Mutating a minibinder against a bacterial starvation-inducible DNA-binding protein

The starting design was a helical minibinder of 73 residues, modelled with its second and third helices lying against a bacterial starvation-inducible DNA-binding protein. All structures and binding outcomes here were predicted by computer, and none was measured.

Target sequence: MEARIGLELKGREQVSEVFNQYLANLHVLYTKLHNYHWNVEGKNFFQLHSKLEELYDHTAEEIDEVAERILMLGFRPAATMKEYLELATLKEAESKSIKGDEIVESLLEDFSTLIIDLRKGIKLAEENDDQVSIDLMVGTLANLEKTSWMLRAYLS

Starting binder sequence: MSNEEVREAIRALLRRLLEPGLTHEERYNIRRAIRRLIRYSDLSPEEKYEFRQAYAETLDEVQERLKAAKANQ

Folding the sequences together gives this model.
Amino acid sequence: MEARIGLELKGREQVSEVFNQYLANLHVLYTKLHNYHWNVEGKNFFQLHSKLEELYDHTAEEIDEVAERILMLGFRPAATMKEYLELATLKEAESKSIKGDEIVESLLEDFSTLIIDLRKGIKLAEENDDQVSIDLMVGTLANLEKTSWMLRAYLS
Amino acid sequence: MSNEEVREAIRALLRRLLEPGLTHEERYNIRRAIRRLIRYSDLSPEEKYEFRQAYAETLDEVQERLKAAKANQ
Repeated sequence: MEARIGLELKGREQVSEVFNQYLANLHVLYTKLHNYHWNVEGKNFFQLHSKLEELYDHTAEEIDEVAERILMLGFRPAATMKEYLELATLKEAESKSIKGDEIVESLLEDFSTLIIDLRKGIKLAEENDDQVSIDLMVGTLANLEKTSWMLRAYLS
Repeated sequence: MSNEEVREAIRALLRRLLEPGLTHEERYNIRRAIRRLIRYSDLSPEEKYEFRQAYAETLDEVQERLKAAKANQ
């Protein structure tokens, strides 16, 4: 091991694969949040329109951080729409008007998928002693769980 | 913030990221602050690149310190 980063090549590859799949889902989510931001109609329009923008701005920051972590681990982040659609498990939304409750229900489902994936990724990073990747995923997970709680409150 | 204040803030946050006893949430917030300062500043592209390299090097050191702290539990 010649690593100033202190991580085995096999472990770095495995963690990078998890991050690449997660990165693909973030790109689908990013597009989806823009779609919802442009197409939301109905009650609470002003609050939702603003919140959706806040969410996709945050998603862009997460995209950049995840992609850079893959590079730091010594691998290439997926960087084409084709790769994102092939790797992602989140589903795109149709380009049409949509009501706030439907948006929030869709996002809660997507966030649940991301939260479950992050828990699996954390376990893999622990097995590979990749503390910085654990730290990244735990922080992201906490933010998603907090946001999910707020979105559920919106629906109550 | 002036560019000099931005440089000082980034350096201080990089140092703070290496402190023992930080929680995951504290490191998450520090990382986010560093990345935002680099991204939204008026620093030259060359300086932004240098700070991104310093950030990557700091994360490598964080990896080593967290690994060492876990081994001492």

Helix 2 faced an acidic surface. Its Arg27, Arg31, Arg32, Arg35 and Arg36 formed salt bridges along the target's Glu61, Asp64, Glu65, Glu68 and Asp135, while His24 and Tyr28 added hydrogen bonds and packing. On helix 3, Tyr55, Leu59 and Val62 covered the target's hydrophobic Met72 and Val132, and Gln63 and Lys67 reached its loop around Asp129.

Each design below carried mutations made in the binder of the parent, meaning the best design up to that point, and was compared with that parent.

1. Glutamate 25 to isoleucine, with lysine 67 to valine, was predicted to benefit binding. Glu25 had made no steady contact, whereas Ile25 grazed the target's Gly139 and Ala142. Val67 only brushed target Asp129 and Gln131, giving up the lysine's salt bridge to Asp129 and hydrogen bond to the backbone of target Gly6. Removing a negative charge near an acidic surface may have helped, but neither mutation was tested alone. This design became the parent.

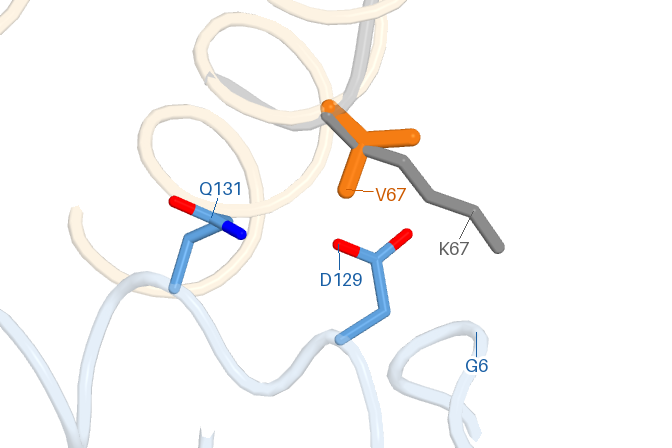
Lysine 67 to valine near target Gly6, Asp129 and Gln131, with the old side chain in gray, the new one in orange and target residues in blue. Throughout, dashed lines are the polar contacts of just the one model drawn; the text follows the consensus of the predictions, so the two can differ.

2. Arginine 27 to lysine, with arginine 39 to lysine, produced much looser predicted binding than the parent. Lys27 kept the packing and salt bridge with target Asp135, while Lys39 lost a faint contact with target Ala60. Elsewhere, Arg31 lost its bridge to Asp135, and Gln63 its hydrogen bond to the backbone of target Val132. These modest shifts did not readily explain so large a drop.

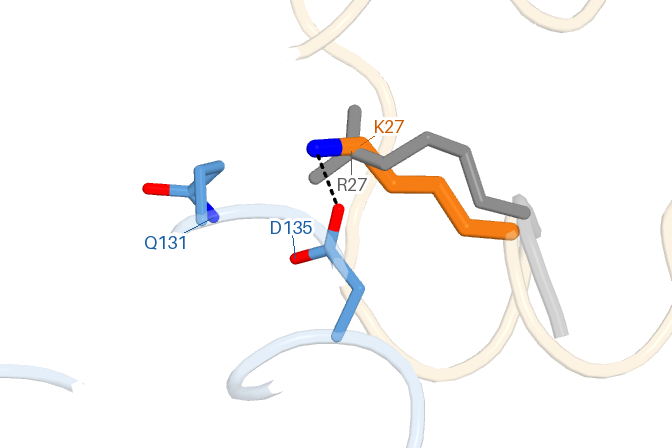
Arginine 27 to lysine beside target Gln131 and Asp135.

3. With arginine 39 to histidine and valine 67 to isoleucine in place, predicted binding fell. His39 made no steady contact, and the larger Ile67 reached the target's Gly6 and Leu7 but touched them only lightly. Gln63 traded its hydrogen bond to the backbone of target Asp129 for one to Asp130. The extra bulk apparently bought little, though the cost could have come from either mutation.

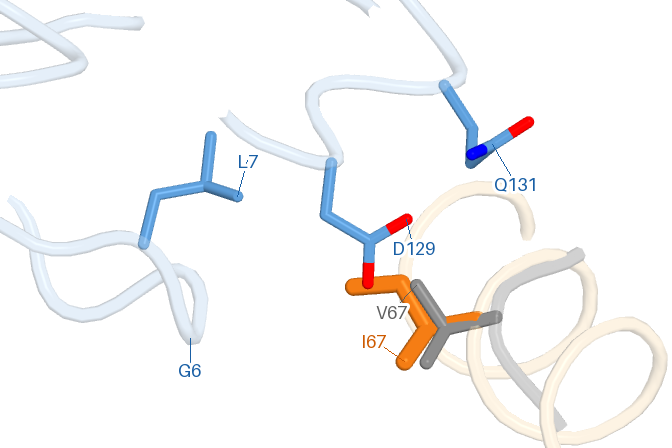
Valine 67 to isoleucine among target Gly6, Leu7, Asp129 and Gln131.

4. In the histidine 24 to arginine design, predicted recognition of the target was far poorer than in the parent. His24 had hydrogen-bonded to target Asp135 and packed against Val138. The mutant could not be placed reliably on the target, so there were no new contacts to explain the result. An added positive charge near an aspartate was evidently not enough in this parent.

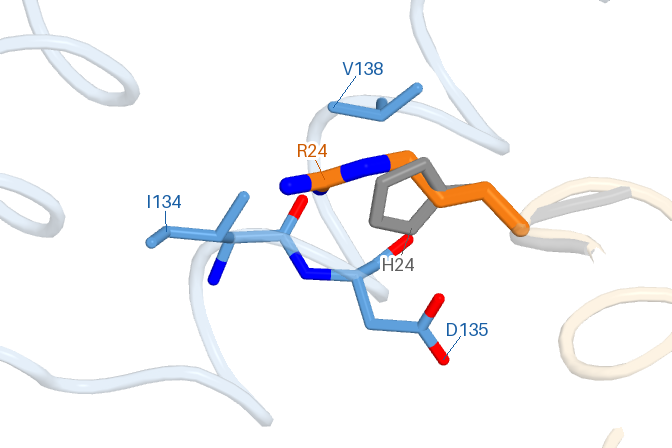
Histidine 24 to arginine, overlaid on the parent's pose, near target Ile134, Asp135 and Val138.

5. Glutamine 63 to methionine, with valine 67 to tryptophan, was likely to be highly detrimental to binding. The model found no dependable binding position. Gln63 had hydrogen-bonded to the backbone of target Asp129, Gln131 and Val132, a role for which methionine lacks the amide group. A bulky tryptophan may also have crowded the neighbouring target loops.

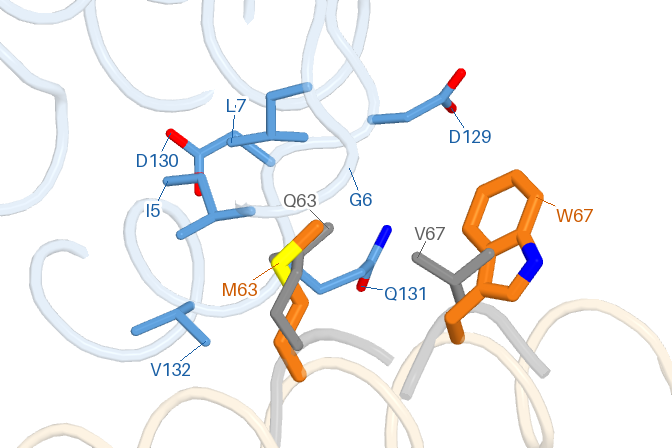
Glutamine 63 to methionine and valine 67 to tryptophan near target Ile5 to Leu7 and Asp129 to Val132.

6. Histidine 24 to lysine, with leucine 66 to isoleucine, gave much weaker computed binding. The binder's placement became uncertain. Lysine may have been a poor substitute for the flat histidine group against target Asp135 and Val138. Isoleucine, which branches closer to the backbone, may also have disturbed the packing that Leu66 had made with target Gln131.

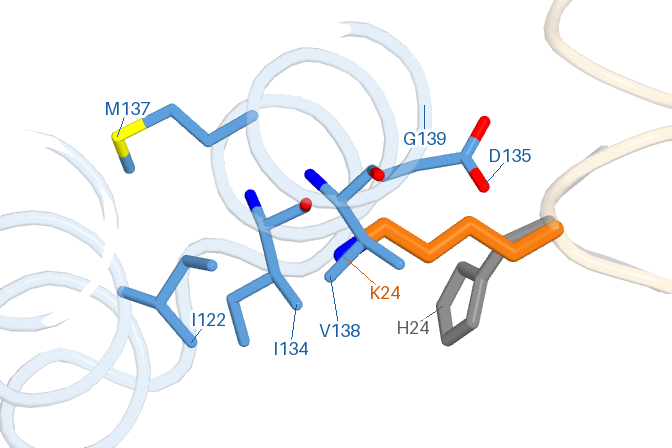
Histidine 24 to lysine, overlaid on the parent's pose, near target Ile134, Asp135 and Val138.

7. With tyrosine 28 to arginine and aspartate 60 to proline, predicted binding fell sharply. No trustworthy complex emerged. Tyr28 had lain against target Gly139 and hydrogen-bonded to His58 and Glu62, while Asp60 had rested on target Ile5. Proline lacks the backbone NH that a helix uses for hydrogen bonding, so distortion of helix 3 was as plausible a cause as loss of the ring.

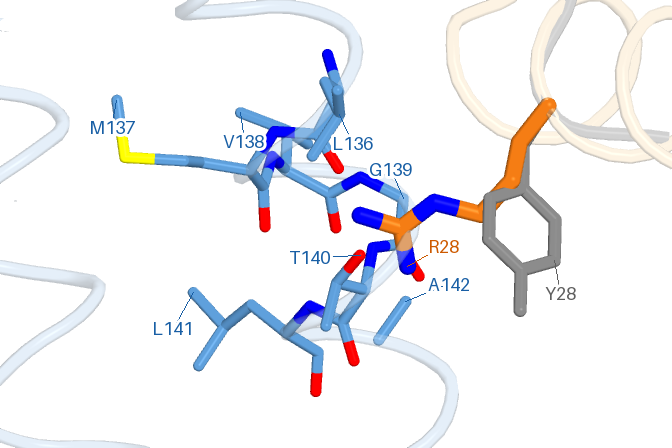
Tyrosine 28 to arginine, overlaid on the parent's pose, near target Leu136, Gly139 and Thr140.

8. In the design with tyrosine 28 to glutamate and arginine 35 to leucine, modelled recognition was far below the parent's. Its position on the target was unresolved. Arg35 had formed salt bridges with target Asp64 and Glu68, which leucine cannot do, and Glu28 replaced a ring with an acid near target Glu62. Both mutations probably worsened the charge match.

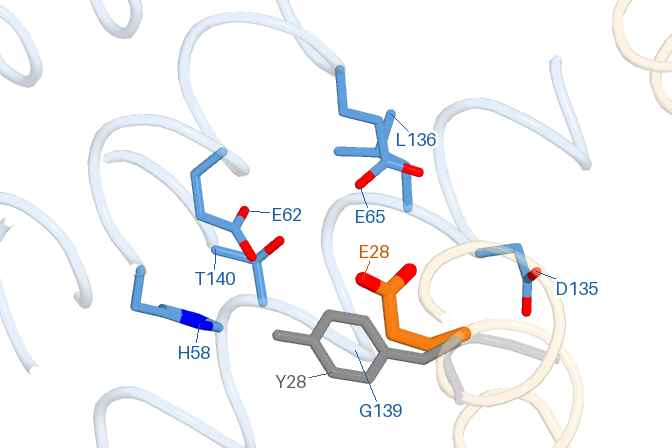
Tyrosine 28 to glutamate, overlaid on the parent's pose, near target His58, Glu62, Glu65 and Gly139.

9. Tyrosine 28 to glutamine, with alanine 56 to glycine, was predicted to harm binding severely. The model could not settle on an arrangement. Glutamine can hydrogen-bond but offers no aromatic face to lay over target Gly139. Ala56 had only skimmed target Met72, yet glycine tends to destabilize helices, so either mutation could have mattered.

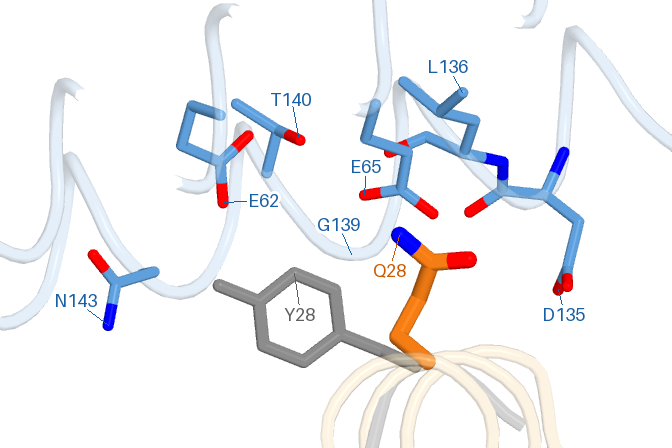
Tyrosine 28 to glutamine, overlaid on the parent's pose, near target Glu62, Leu136 and Gly139.

10. Arginine 36 to tyrosine, with arginine 52 to tryptophan, produced looser predicted binding than the parent. Arg36 had packed and formed a salt bridge with target Glu61, whereas Tyr36 made no steady contact. Trp52, like the arginine before it, only grazed target Glu68. Arg39 gained a bridge to target Asp64, but this apparently did not offset the positive charge removed from an acidic region.

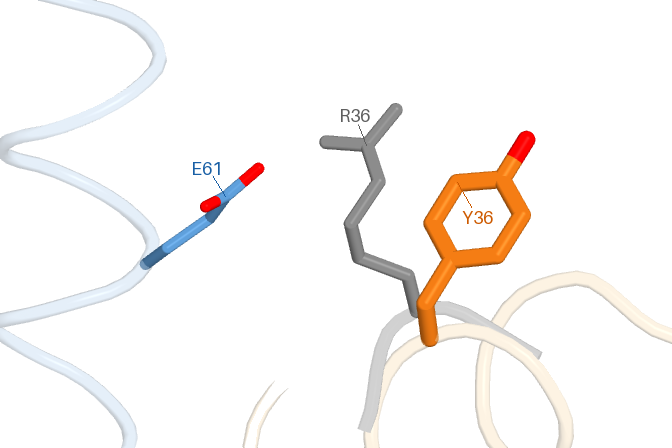
Arginine 36 to tyrosine beside target Glu61.

11. With tyrosine 28 to leucine and arginine 36 to serine in place, computed binding dropped steeply. The modelled complex was too uncertain to interpret. Leucine kept position 28 hydrophobic but lacked the flat ring that had covered target Gly139, and short, uncharged serine could not bridge to target Glu61. Either loss might have been responsible.

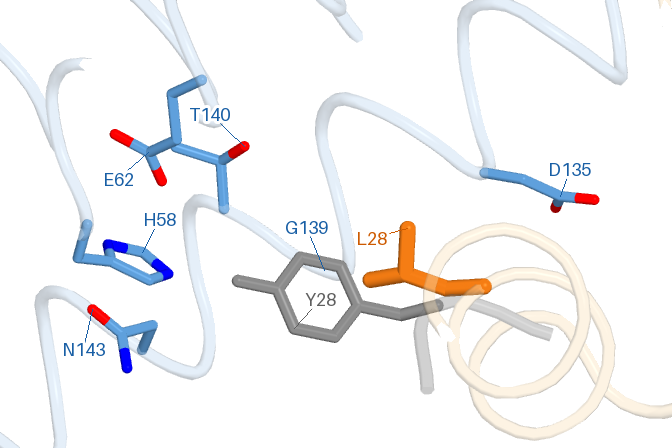
Tyrosine 28 to leucine, overlaid near target His58, Glu62 and Gly139.

12. In the arginine 39 to lysine design, predicted recognition was about equal to the parent's, and the parent was kept. The faint contact with target Ala60 disappeared, as did Arg31's salt bridge to target Asp135, at no apparent cost. This pointed to Lys27 as the likely cause of the drop in design 2. Arginine's broad guanidinium group may engage Asp135 better than lysine's single amine.

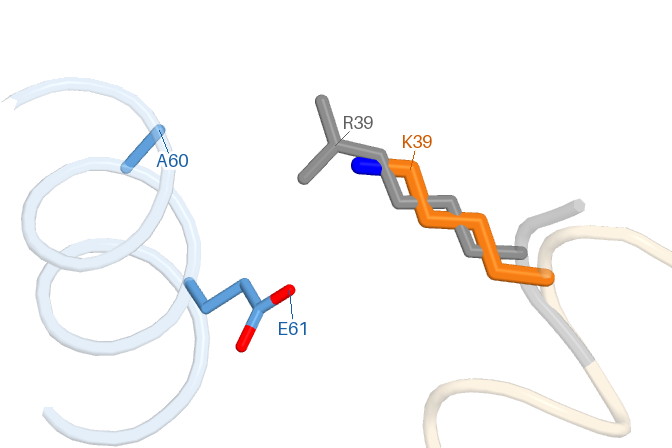
Arginine 39 to lysine near target Ala60 and Glu61.

13. Arginine 27 to glutamine was likely to be very detrimental to binding. Arg27 had packed against target Asp135 and formed a salt bridge with it, and with the shorter, neutral glutamine the binder had no reliable placement. Together with the lysine result, this suggested that both the charge and the shape of arginine mattered here.

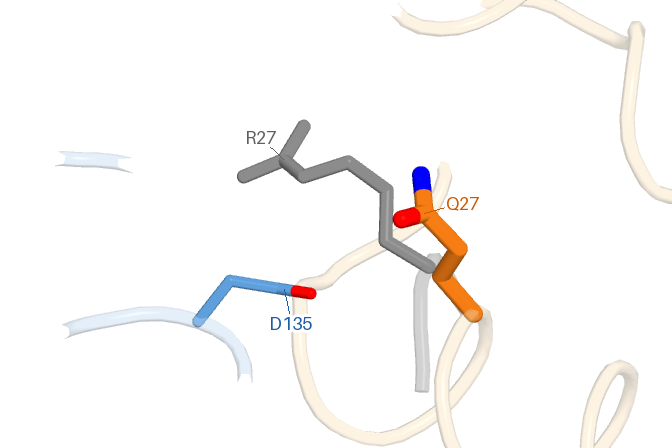
Arginine 27 to glutamine beside target Asp135.

14. Tyrosine 28 to glutamine, with arginine 31 to histidine, produced far looser predicted binding. No convincing complex was found. The ring over target Gly139 was gone, and the short, mostly neutral histidine was unlikely to replace Arg31's contacts with target Glu65 and Asp135. Gln28 had also featured in design 9, so His31 could not be singled out.

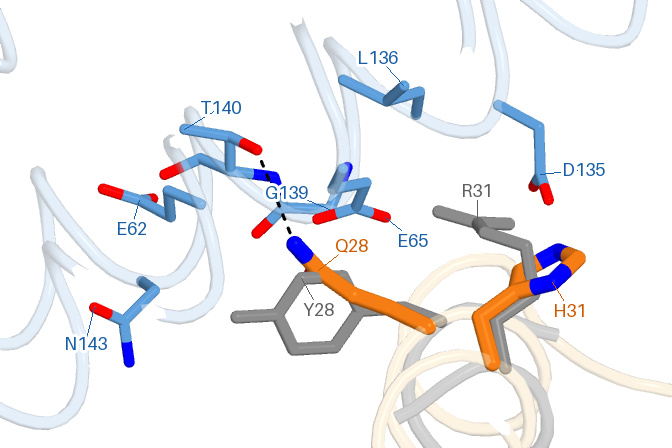
Tyrosine 28 to glutamine and arginine 31 to histidine near target Glu65, Asp135, Leu136 and Gly139.

15. With arginine 31 to tyrosine in place, predicted binding rose greatly. Tyr31 gave up the salt bridges to target Glu65 and Asp135, but packed against Val132, Asp135 and Leu136 and hydrogen-bonded to Asp135. The ring seemed to exploit a hydrophobic patch while keeping a polar link. The binder's His24, Ile25 and Tyr28 also gained packing on target Ile134, Val138 and Leu136, respectively. Tyr28 lost its hydrogen bonds to target His58 and Glu62, suggesting that they were dispensable. This design became the parent.

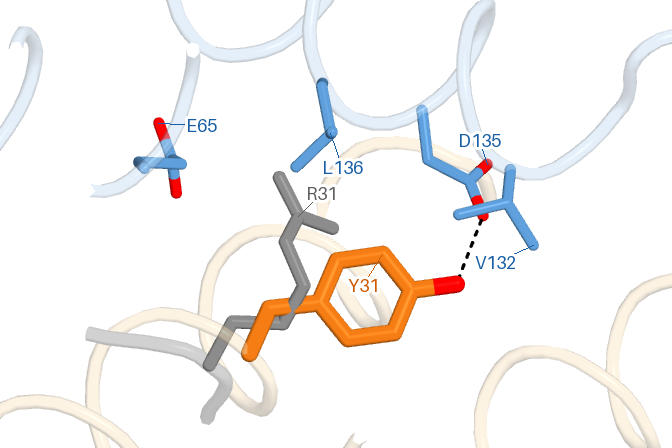
Arginine 31 to tyrosine among target Glu65, Val132, Asp135 and Leu136.

16. In the leucine 59 to lysine design, predicted recognition was much poorer than in the new parent. Leu59 had packed against target Met72 and Val132, and the mutant could not be positioned with any certainty. Burying a charge against these nonpolar side chains was probably costly, however acidic the surrounding surface.

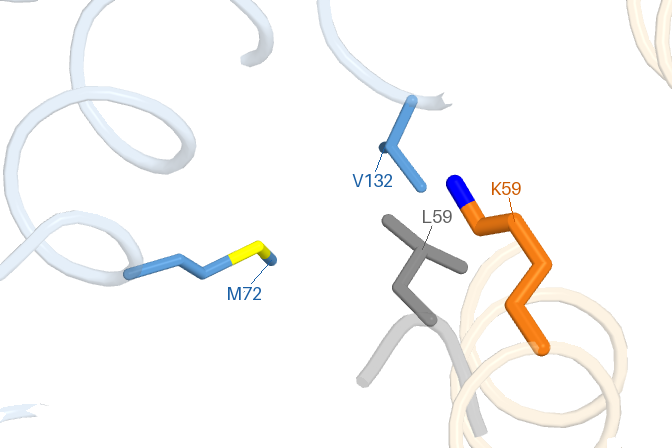
Leucine 59 to lysine beside target Met72 and Val132.

17. Leucine 22 to tyrosine, with histidine 24 to arginine, was predicted to benefit binding. Loop position 22 made no steady target contact before or after. Arg24 kept the histidine's packing on target Ile134 and Val138, formed a salt bridge with Asp135, and hydrogen-bonded to Gln131, including its backbone. The same mutation had fared badly in design 4, so its value apparently depended on context. Tyr31 may have set the helix where arginine could fit, though a contribution from Tyr22 could not be excluded. Both mutations were kept.

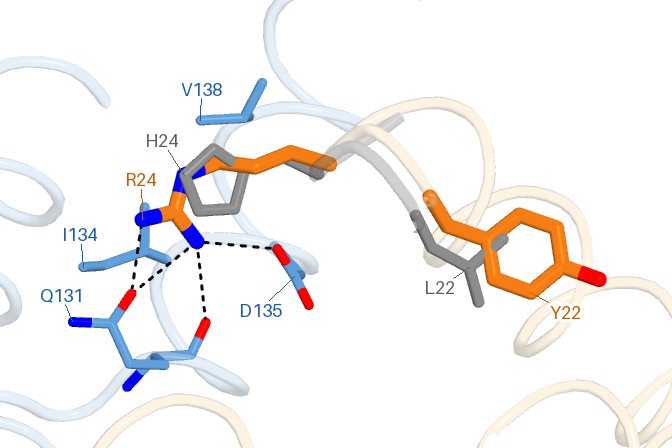
Histidine 24 to arginine and leucine 22 to tyrosine, with target Gln131, Ile134, Asp135 and Val138.

Design 17 was the best overall, carrying Tyr22, Arg24, Ile25, Tyr31 and Val67. Its interface was modelled with confidence, and it was predicted to bind far better than the starting design.

Final binder sequence: MSNEEVREAIRALLRRLLEPGYTRIERYNIYRAIRRLIRYSDLSPEEKYEFRQAYAETLDEVQERLVAAKANQ

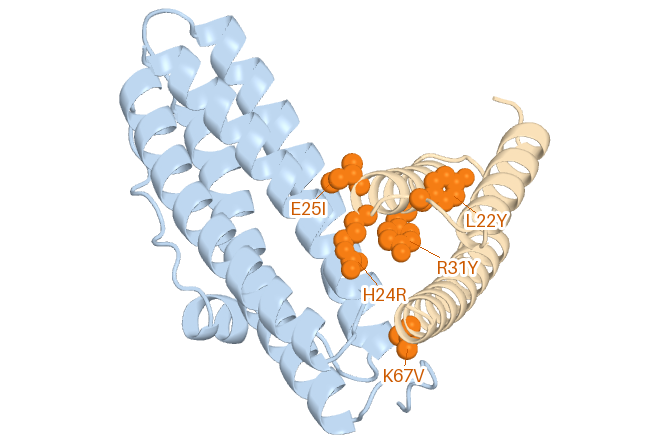
The final complex, with the target in pale blue, the binder in pale orange and the side chains that differ from the start as orange spheres.

Against this target, the predictions favored a binder that combined charge pairing with hydrophobic cover. The clearest preferences were for arginine at binder position 27 against target Asp135, tyrosine at 31 over target Val132 and Leu136, and leucine at 59 against target Met72 and Val132. Arginine at 24 added contacts around Asp135, but was favored only alongside Tyr31 and Tyr22.

With less certainty, because their mutations came in pairs, the predictions favored Tyr28 over target Leu136 and Gly139, Arg35 and Arg36 facing target Glu61, Asp64 and Glu68, and Gln63 hydrogen-bonded to the target backbone around Gln131. Ile25 and Val67 were favored together, while position 39 tolerated lysine.

The predictions argued against lysine or glutamine at 27 and against a charge at the hydrophobic position 59. More tentatively, they disfavored removing the ring at 28, stripping arginines from the acidic face, enlarging residue 67, or putting proline or glycine into helix 3.